# Designing a minibinder against a barstar family protein

The target is a barstar family protein from Alphaproteobacteria, or possibly one domain of it.

Target sequence: MATEYILDGTRITSLETFYDEISRVVIPGHQWGRNLDALNDILRGGFGTPDEGFTIRWTHSAASKEKLSYSETARQLEARLERCHPSNRENVLQKLADARAHVGPTVFDWLDEIISDHGPNGIQRVSNVRLLLE

Its site spans helices and loops. One side carries the acidic Asp37 and Asp41, along with Arg44. The other combines the basic Arg80, Arg83 and Lys95 with the polar His85, Ser87, Asn88 and Asn91.

Starting binder, 93 residues: SEQEEEKKELKKEVKENYDPKELLEALKKTFNDPDYKVERNDAIQIIFLILKKEGVEKEVIKRILAQFQIEMKGKNKVTEKQIIEAIEKIILN

The two are predicted to dock like this:
Amino acid sequence: MATEYILDGTRITSLETFYDEISRVVIPGHQWGRNLDALNDILRGGFGTPDEGFTIRWTHSAASKEKLSYSETARQLEARLERCHPSNRENVLQKLADARAHVGPTVFDWLDEIISDHGPNGIQRVSNVRLLLE
Amino acid sequence: SEQEEEKKELKKEVKENYDPKELLEALKKTFNDPDYKVERNDAIQIIFLILKKEGVEKEVIKRILAQFQIEMKGKNKVTEKQIIEAIEKIILN
């Protein structure tokens, strides 16, 4: 039976609390960059998770999805706009406008896509990570 | 290994369907200050936009970026020199 890490979706109300739960549940005792690219690094392994792969069981994921929706997405894109490379500014502004209009992907969708890319249908499937949304 | 086989297949596909030197030159027009540090997230988005503008298929871009992420594992910021060298390694050398 593969190792399972249970993320309690009722504890996840922002991208930052998602990072807190990754720190507490998946990689206890490890420091990490607390950003989406560093999440990819974790999913590839080397932070104490099993080399053969693992499962993330995201319970109450509908509650997380509601909290990680367009308002949180706009908040994250606003923060990115303050620090982004000038060549990305126009693209970030468009994504922010979309989030404010409640169209396009949300923070929940970003996380789902990143984790699923390491699963059986993803480009990075060698990582052998499963995501279960419950 | 499966990762080494993917590197070889990707490089072959890029060389067969695109001009990797031309793609690198397009990237160098934007990444032209070798010591300037870029957050990895920004680098990934800029590479995607440039390669898409050059006509690279979305799935091929995603494969290039997956290799770029492996090359940049653990780095929050990267220099523009590092970006160019990594992409050159992935698609040309």

All structures and binding outcomes here are computed rather than measured. Each trial makes replacements in the parent sequence, meaning the best binder so far, and is compared with it.

## 1. Lysine 58 to glutamate

Binder Lys58, in helix 4, has no stable contact with the target. When you put glutamate there, predicted affinity holds about level. Glu58 also stays clear of the target, which may be why reversing the charge matters little. The replacement is not kept.

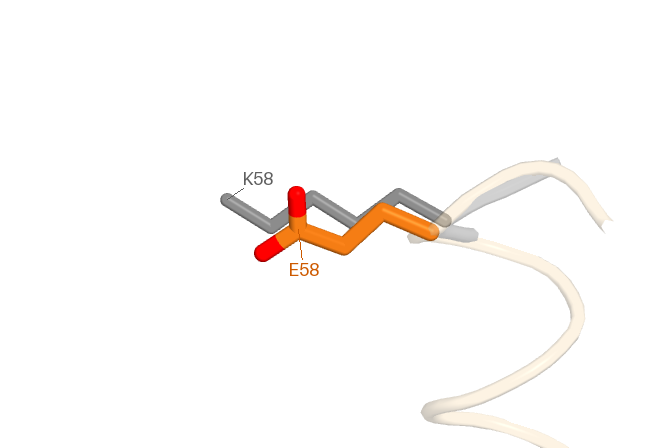
Lysine 58 to glutamate, with the old side chain gray and the new one orange; target residues, blue in close-ups, are too distant to appear. The close-ups each come from a single predicted structure, whose polar contacts are dashed; the description keeps to bonds found in a majority of the models.

## 2. Glutamate 2 to leucine, aspartate 42 to leucine

Binder Glu2, in helix 1, grazes target Val126. Asp42, in helix 3, rests against target Cys84 and His85 and hydrogen-bonds to Asn88 and the His85 backbone. With both leucines, modelled binding deteriorates sharply, and no reliable pose emerges. Leucine's inability to form side-chain hydrogen bonds at 42 is a likely cause, though neither replacement is tested alone.

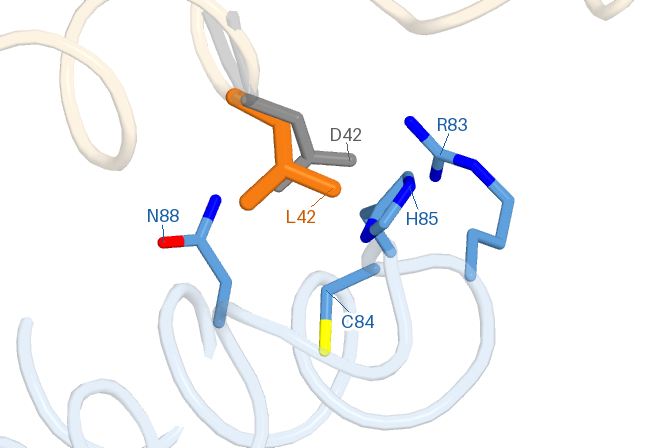
Aspartate 42 to leucine, overlaid on the parent pose, with target Arg83, Cys84, His85 and Asn88.

## 3. Threonine 30 to tyrosine, asparagine 76 to proline

Binder Thr30, in helix 2, brushes target Ser87, and loop residue Asn76 hydrogen-bonds to target Asn35. Following these replacements, the complex shows greatly impaired predicted binding and no dependable arrangement. Tyrosine might crowd the interface, or proline might distort the loop.

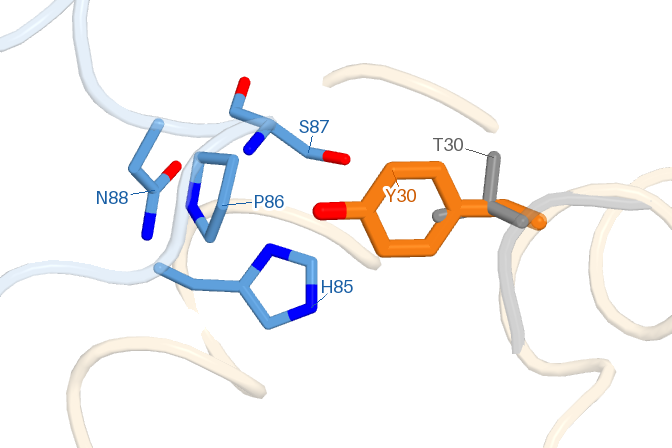
Threonine 30 to tyrosine, overlaid on the parent pose, with target His85 through Asn88.

## 4. Arginine 40 to lysine

Binder Arg40, in helix 3, lies against target Asp37 and forms a salt bridge with Asp41. When you substitute lysine, predicted affinity falls steeply. Lys40 pairs with Asp37 instead, and binder Asn41 loses its backbone hydrogen bond to that residue. Positive charge alone seems insufficient: arginine's reach and broad guanidinium group probably set the geometry.

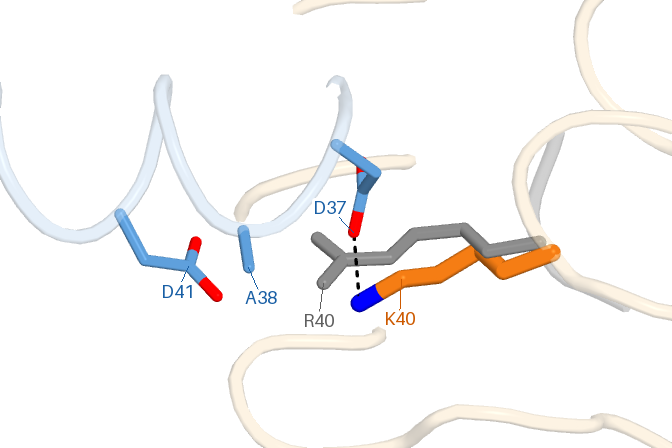
Arginine 40 to lysine, with target Asp37, Ala38 and Asp41.

## 5. Arginine 40 to alanine

The same arginine, partner to target Asp37 and Asp41, is cut back to a methyl group. Computed binding deteriorates severely versus the parent sequence, and the binder cannot be placed reliably. Alanine offers neither charge nor reach, which supports a specific need for arginine.

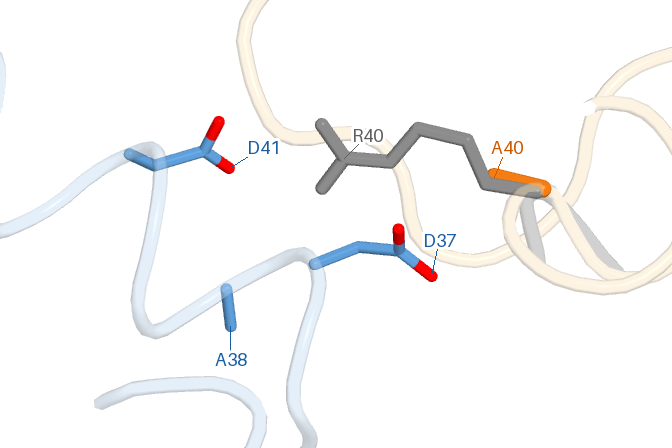
Arginine 40 to alanine, overlaid on the parent pose, with target Asp37, Ala38 and Asp41.

## 6. Glutamine 45 to glutamate, lysine 73 to arginine

Binder Gln45, in helix 3, skims target Asn88, Asn91, Val92 and Lys95. Loop residue Lys73 touches target Asp41 and hydrogen-bonds to the Gly45 backbone. Following both replacements, the complex shows improved predicted binding, and this becomes the parent sequence.

Glu45 forms salt bridges with target Arg80 and Lys95 and hydrogen bonds with Asn88 and Asn91. Arg73 keeps lysine's contacts and adds a hydrogen bond to the target's Asp41 backbone. A carboxylate plausibly suits the basic patch, but either replacement could supply the gain.

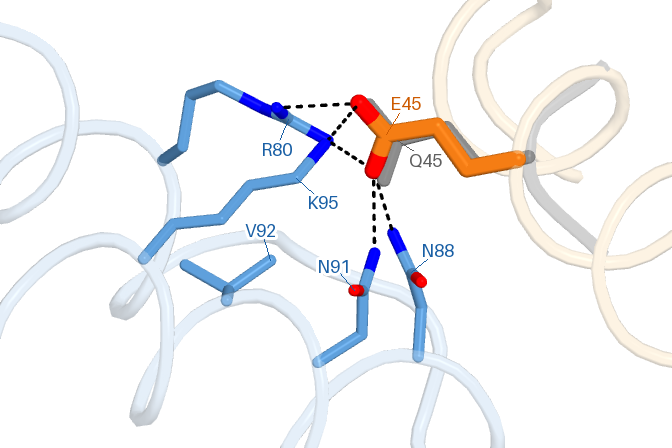
Glutamine 45 to glutamate, with target Arg80, Asn88, Asn91 and Lys95.

## 7. Arginine 73 to tyrosine

Binder Arg73 hydrogen-bonds to the target backbone at Asp41 and Gly45. When you put tyrosine there, expected affinity falls sharply. The ring lies against target Asp41 and Arg44 without those bonds, while binder Gln69 gains a hydrogen bond to target Gln124. Position 73 appears to need a flexible, positively charged donor.

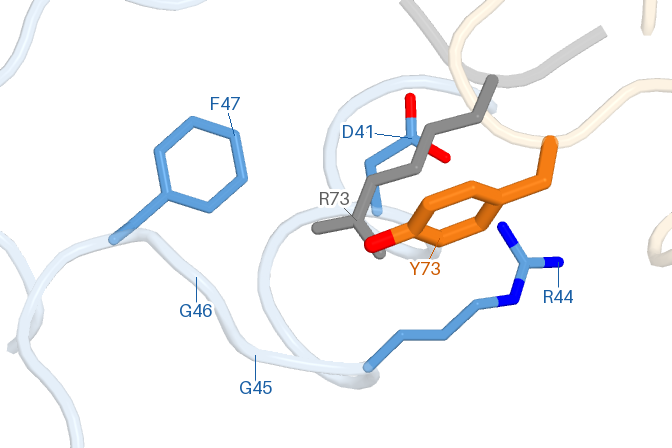
Arginine 73 to tyrosine, with target Asp41, Arg44 and Gly45.

## 8. Glutamate 45 to glutamine, asparagine 76 to tyrosine

Binder Glu45 engages target Arg80, Lys95, Asn88 and Asn91, and Asn76 bonds to target Asn35. With both replaced, modelled binding deteriorates greatly. Gln45 only brushes those partners, while Tyr76 shifts to target Gly33 and Ala38, hydrogen-bonding to the Gly33 backbone. Binder Asn41 gains packing against target Asp37. The lost salt bridges probably matter, though tyrosine may contribute.

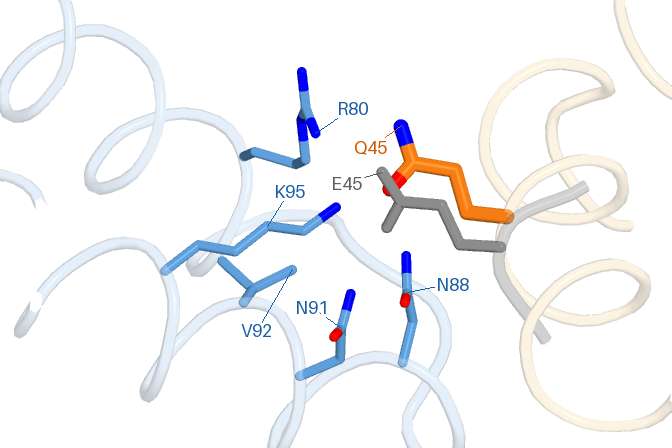
Glutamate 45 to glutamine, with target Arg80, Asn88, Asn91 and Lys95.

## 9. Glutamate 2 to proline, leucine 49 to phenylalanine

Binder Glu2 grazes target Val126, and Leu49, in helix 3, sits against target Asn91. Following these replacements, the complex shows impaired predicted binding. Pro2 still grazes Val126, but Phe49 has no lasting contact, although binder Ile44 settles against target Asp37. The ring may fit poorly where leucine did; proline's share is unresolved.

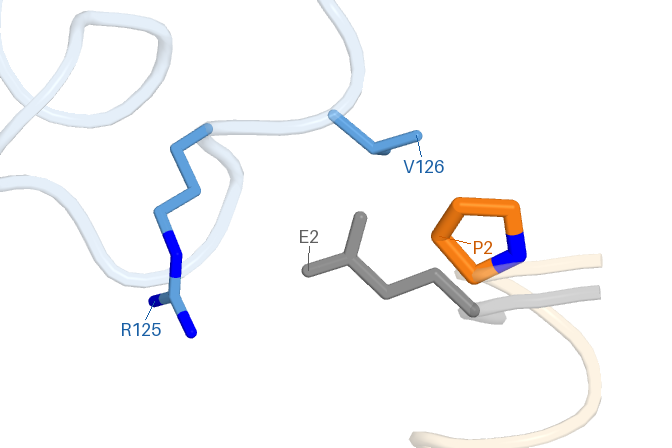
Glutamate 2 to proline, with target Arg125 and Val126.

## 10. Isoleucine 44 to asparagine, asparagine 76 to serine

Binder Ile44, in helix 3, lightly touches target Asp37, and Asn76 bonds to target Asn35. When you make both replacements, predicted affinity roughly holds. Asn44 hydrogen-bonds to Asp37 while Ser76 loses contact, so the effects may cancel, or both may be small. Neither is kept.

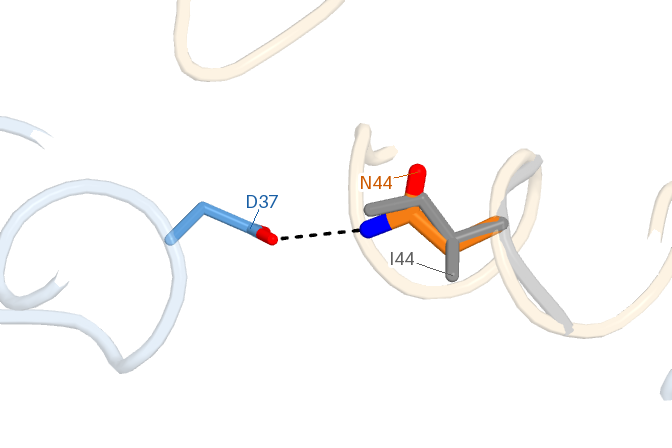
Isoleucine 44 to asparagine, with target Asp37.

## 11. Glutamine 69 to glutamate

Binder Gln69, in helix 4, hydrogen-bonds to target Asp37. With glutamate there, computed binding deteriorates versus the parent sequence. Glu69 places negative charge near target Asp37 and Asp41, probably trading a hydrogen bond for repulsion.

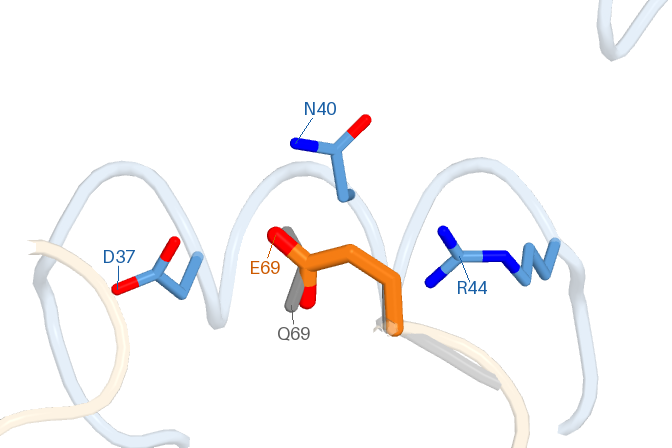
Glutamine 69 to glutamate, with target Asp37, Asn40 and Arg44.

## 12. Aspartate 42 to asparagine

In the parent sequence, Asp42 now forms a salt bridge with target Arg80, besides contacting Cys84, His85 and Asn88. Following replacement with asparagine, the complex shows severely impaired predicted binding and no trustworthy pose. Asparagine is nearly the same size, so the carboxylate's charge and hydrogen-bond acceptors are the likely requirement.

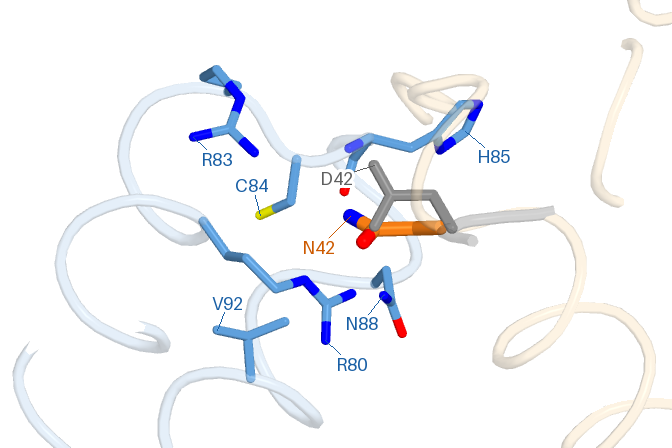
Aspartate 42 to asparagine, overlaid on the parent pose, with target Arg80, Cys84, His85 and Asn88.

## 13. Glutamate 22 to lysine

Binder Glu22, in helix 2, makes no persistent target contact. When you put lysine there, predicted affinity rises, and this becomes the parent sequence. Lys22 makes none either, and binder Arg73 now sits near the like-charged target Arg44. The contacts do not explain the gain.

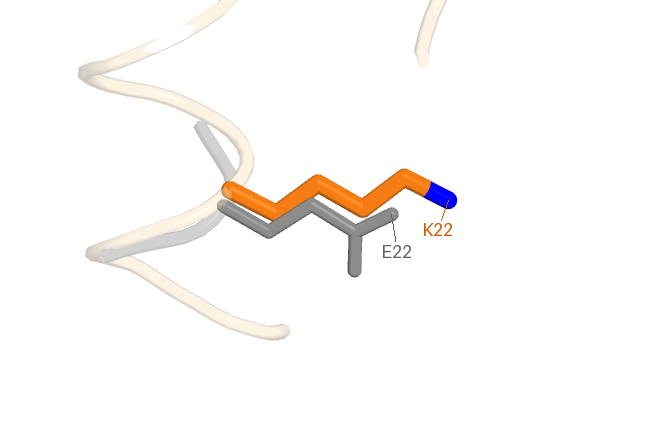
Glutamate 22 to lysine, with no target residue near enough to draw.

## 14. Glutamate 45 to tyrosine, isoleucine 46 to histidine

Binder Glu45 bridges target Arg80 and Lys95, and its helix neighbour Ile46 rests on target His85, Ser87 and Asn88. With both replaced, modelled binding deteriorates steeply, leaving the pose uncertain. Lost charge pairing, disturbed packing or both could be responsible.

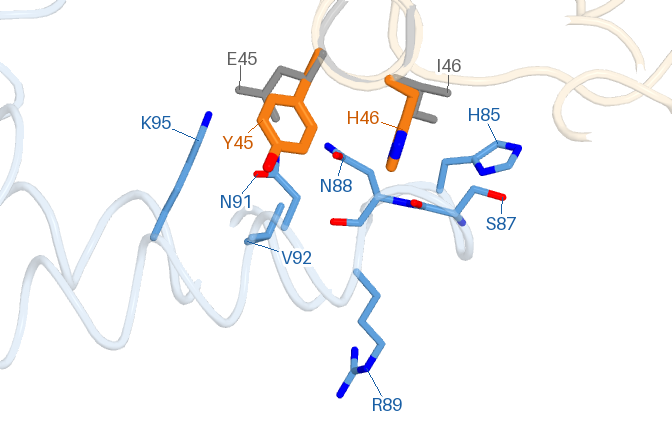
Glutamate 45 to tyrosine and isoleucine 46 to histidine, overlaid on the parent pose, with target His85, Ser87, Asn88, Asn91 and Lys95.

## 15. Aspartate 42 to tryptophan, glutamine 69 to lysine

Binder Asp42 engages target Arg80, Cys84, His85 and Asn88, while Gln69 bonds to target Asp37. Following these replacements, the complex shows far weaker predicted binding, without a reliable pose. A bulky, uncharged ring at 42 is the likelier cause, and lysine's own effect remains unknown.

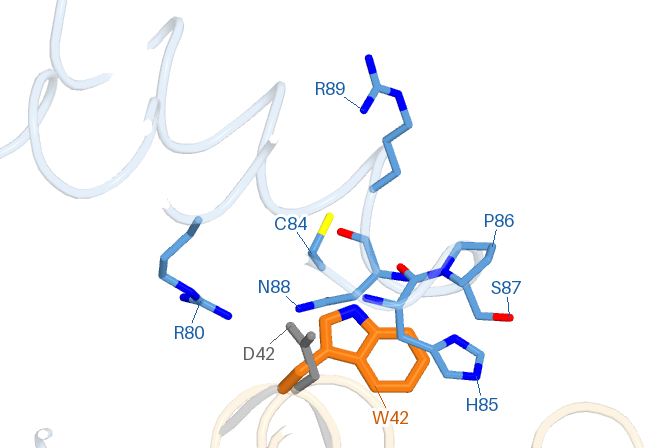
Aspartate 42 to tryptophan, overlaid on the parent pose, with target Arg80, Cys84, His85 and Asn88.

## 16. Isoleucine 44 to tyrosine

Binder Ile44 just reaches target Asp37. When you substitute tyrosine, expected affinity falls. Tyr44 finds no stable partner, binder Gln3 loses its packing against target Val126, and binder Arg73 no longer sits near target Arg44. Since the smaller asparagine is tolerated in trial 10, the ring's bulk may shift the binder.

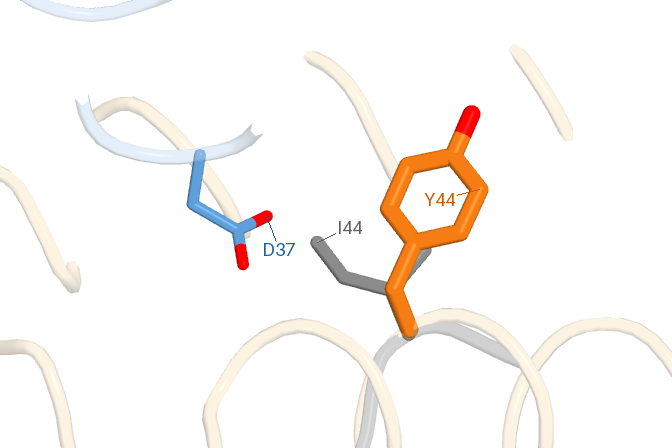
Isoleucine 44 to tyrosine, with target Asp37.

## 17. Glutamate 39 to methionine, aspartate 42 to asparagine

Binder Glu39, in strand 1, forms a salt bridge with target Arg83, as Asp42 does with target Arg80. With both charges removed, computed binding deteriorates greatly, and no dependable pose results. Asn42 alone has this effect in trial 12, so little can be inferred about methionine.

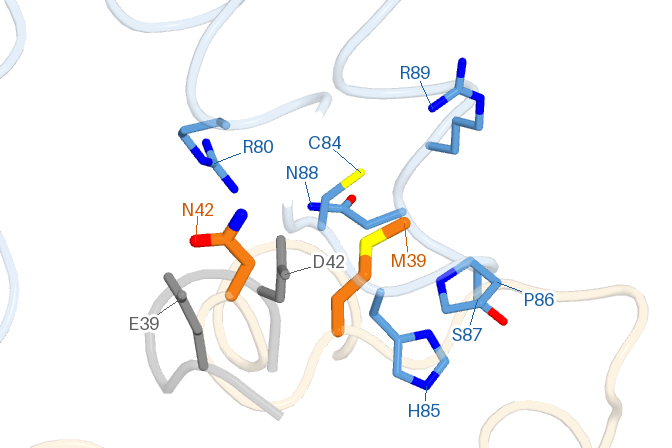
Glutamate 39 to methionine and aspartate 42 to asparagine, overlaid on the parent pose, with target Arg80, Cys84, His85 and Asn88.

## The final design and what the target wants

The best design carries glutamine 45 to glutamate, lysine 73 to arginine and glutamate 22 to lysine. It is predicted to bind far better than the starting binder, with a confidently modelled interface.

Final sequence: SEQEEEKKELKKEVKENYDPKKLLEALKKTFNDPDYKVERNDAIEIIFLILKKEGVEKEVIKRILAQFQIEMRGKNKVTEKQIIEAIEKIILN

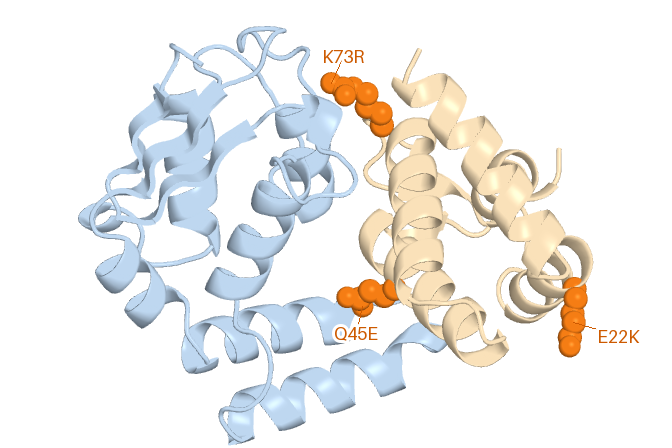
The final complex, with the target pale blue, the binder pale orange and side chains that differ from the start as orange spheres.

The predictions favor a binder whose helix 3 matches the site's charges locally. Single replacements argue most strongly for Arg40 against target Asp37 and Asp41, and for Asp42 against target Arg80, His85 and Asn88. Paired replacements support Glu45 between target Arg80 and Lys95 and, more tentatively, aliphatic packing by binder Ile46 and Leu49.

Elsewhere on the binder, the predictions favor a long, basic donor at 73 to reach the target backbone, and glutamine over glutamate at 69. Lys22 is also favored, for no evident structural reason.

They disfavor neutralizing Asp42, exchanging Arg40 even for lysine, and adding negative charge beside the target's Asp37 and Asp41. Tyrosine at binder position 44 or 73 also lowers predicted binding.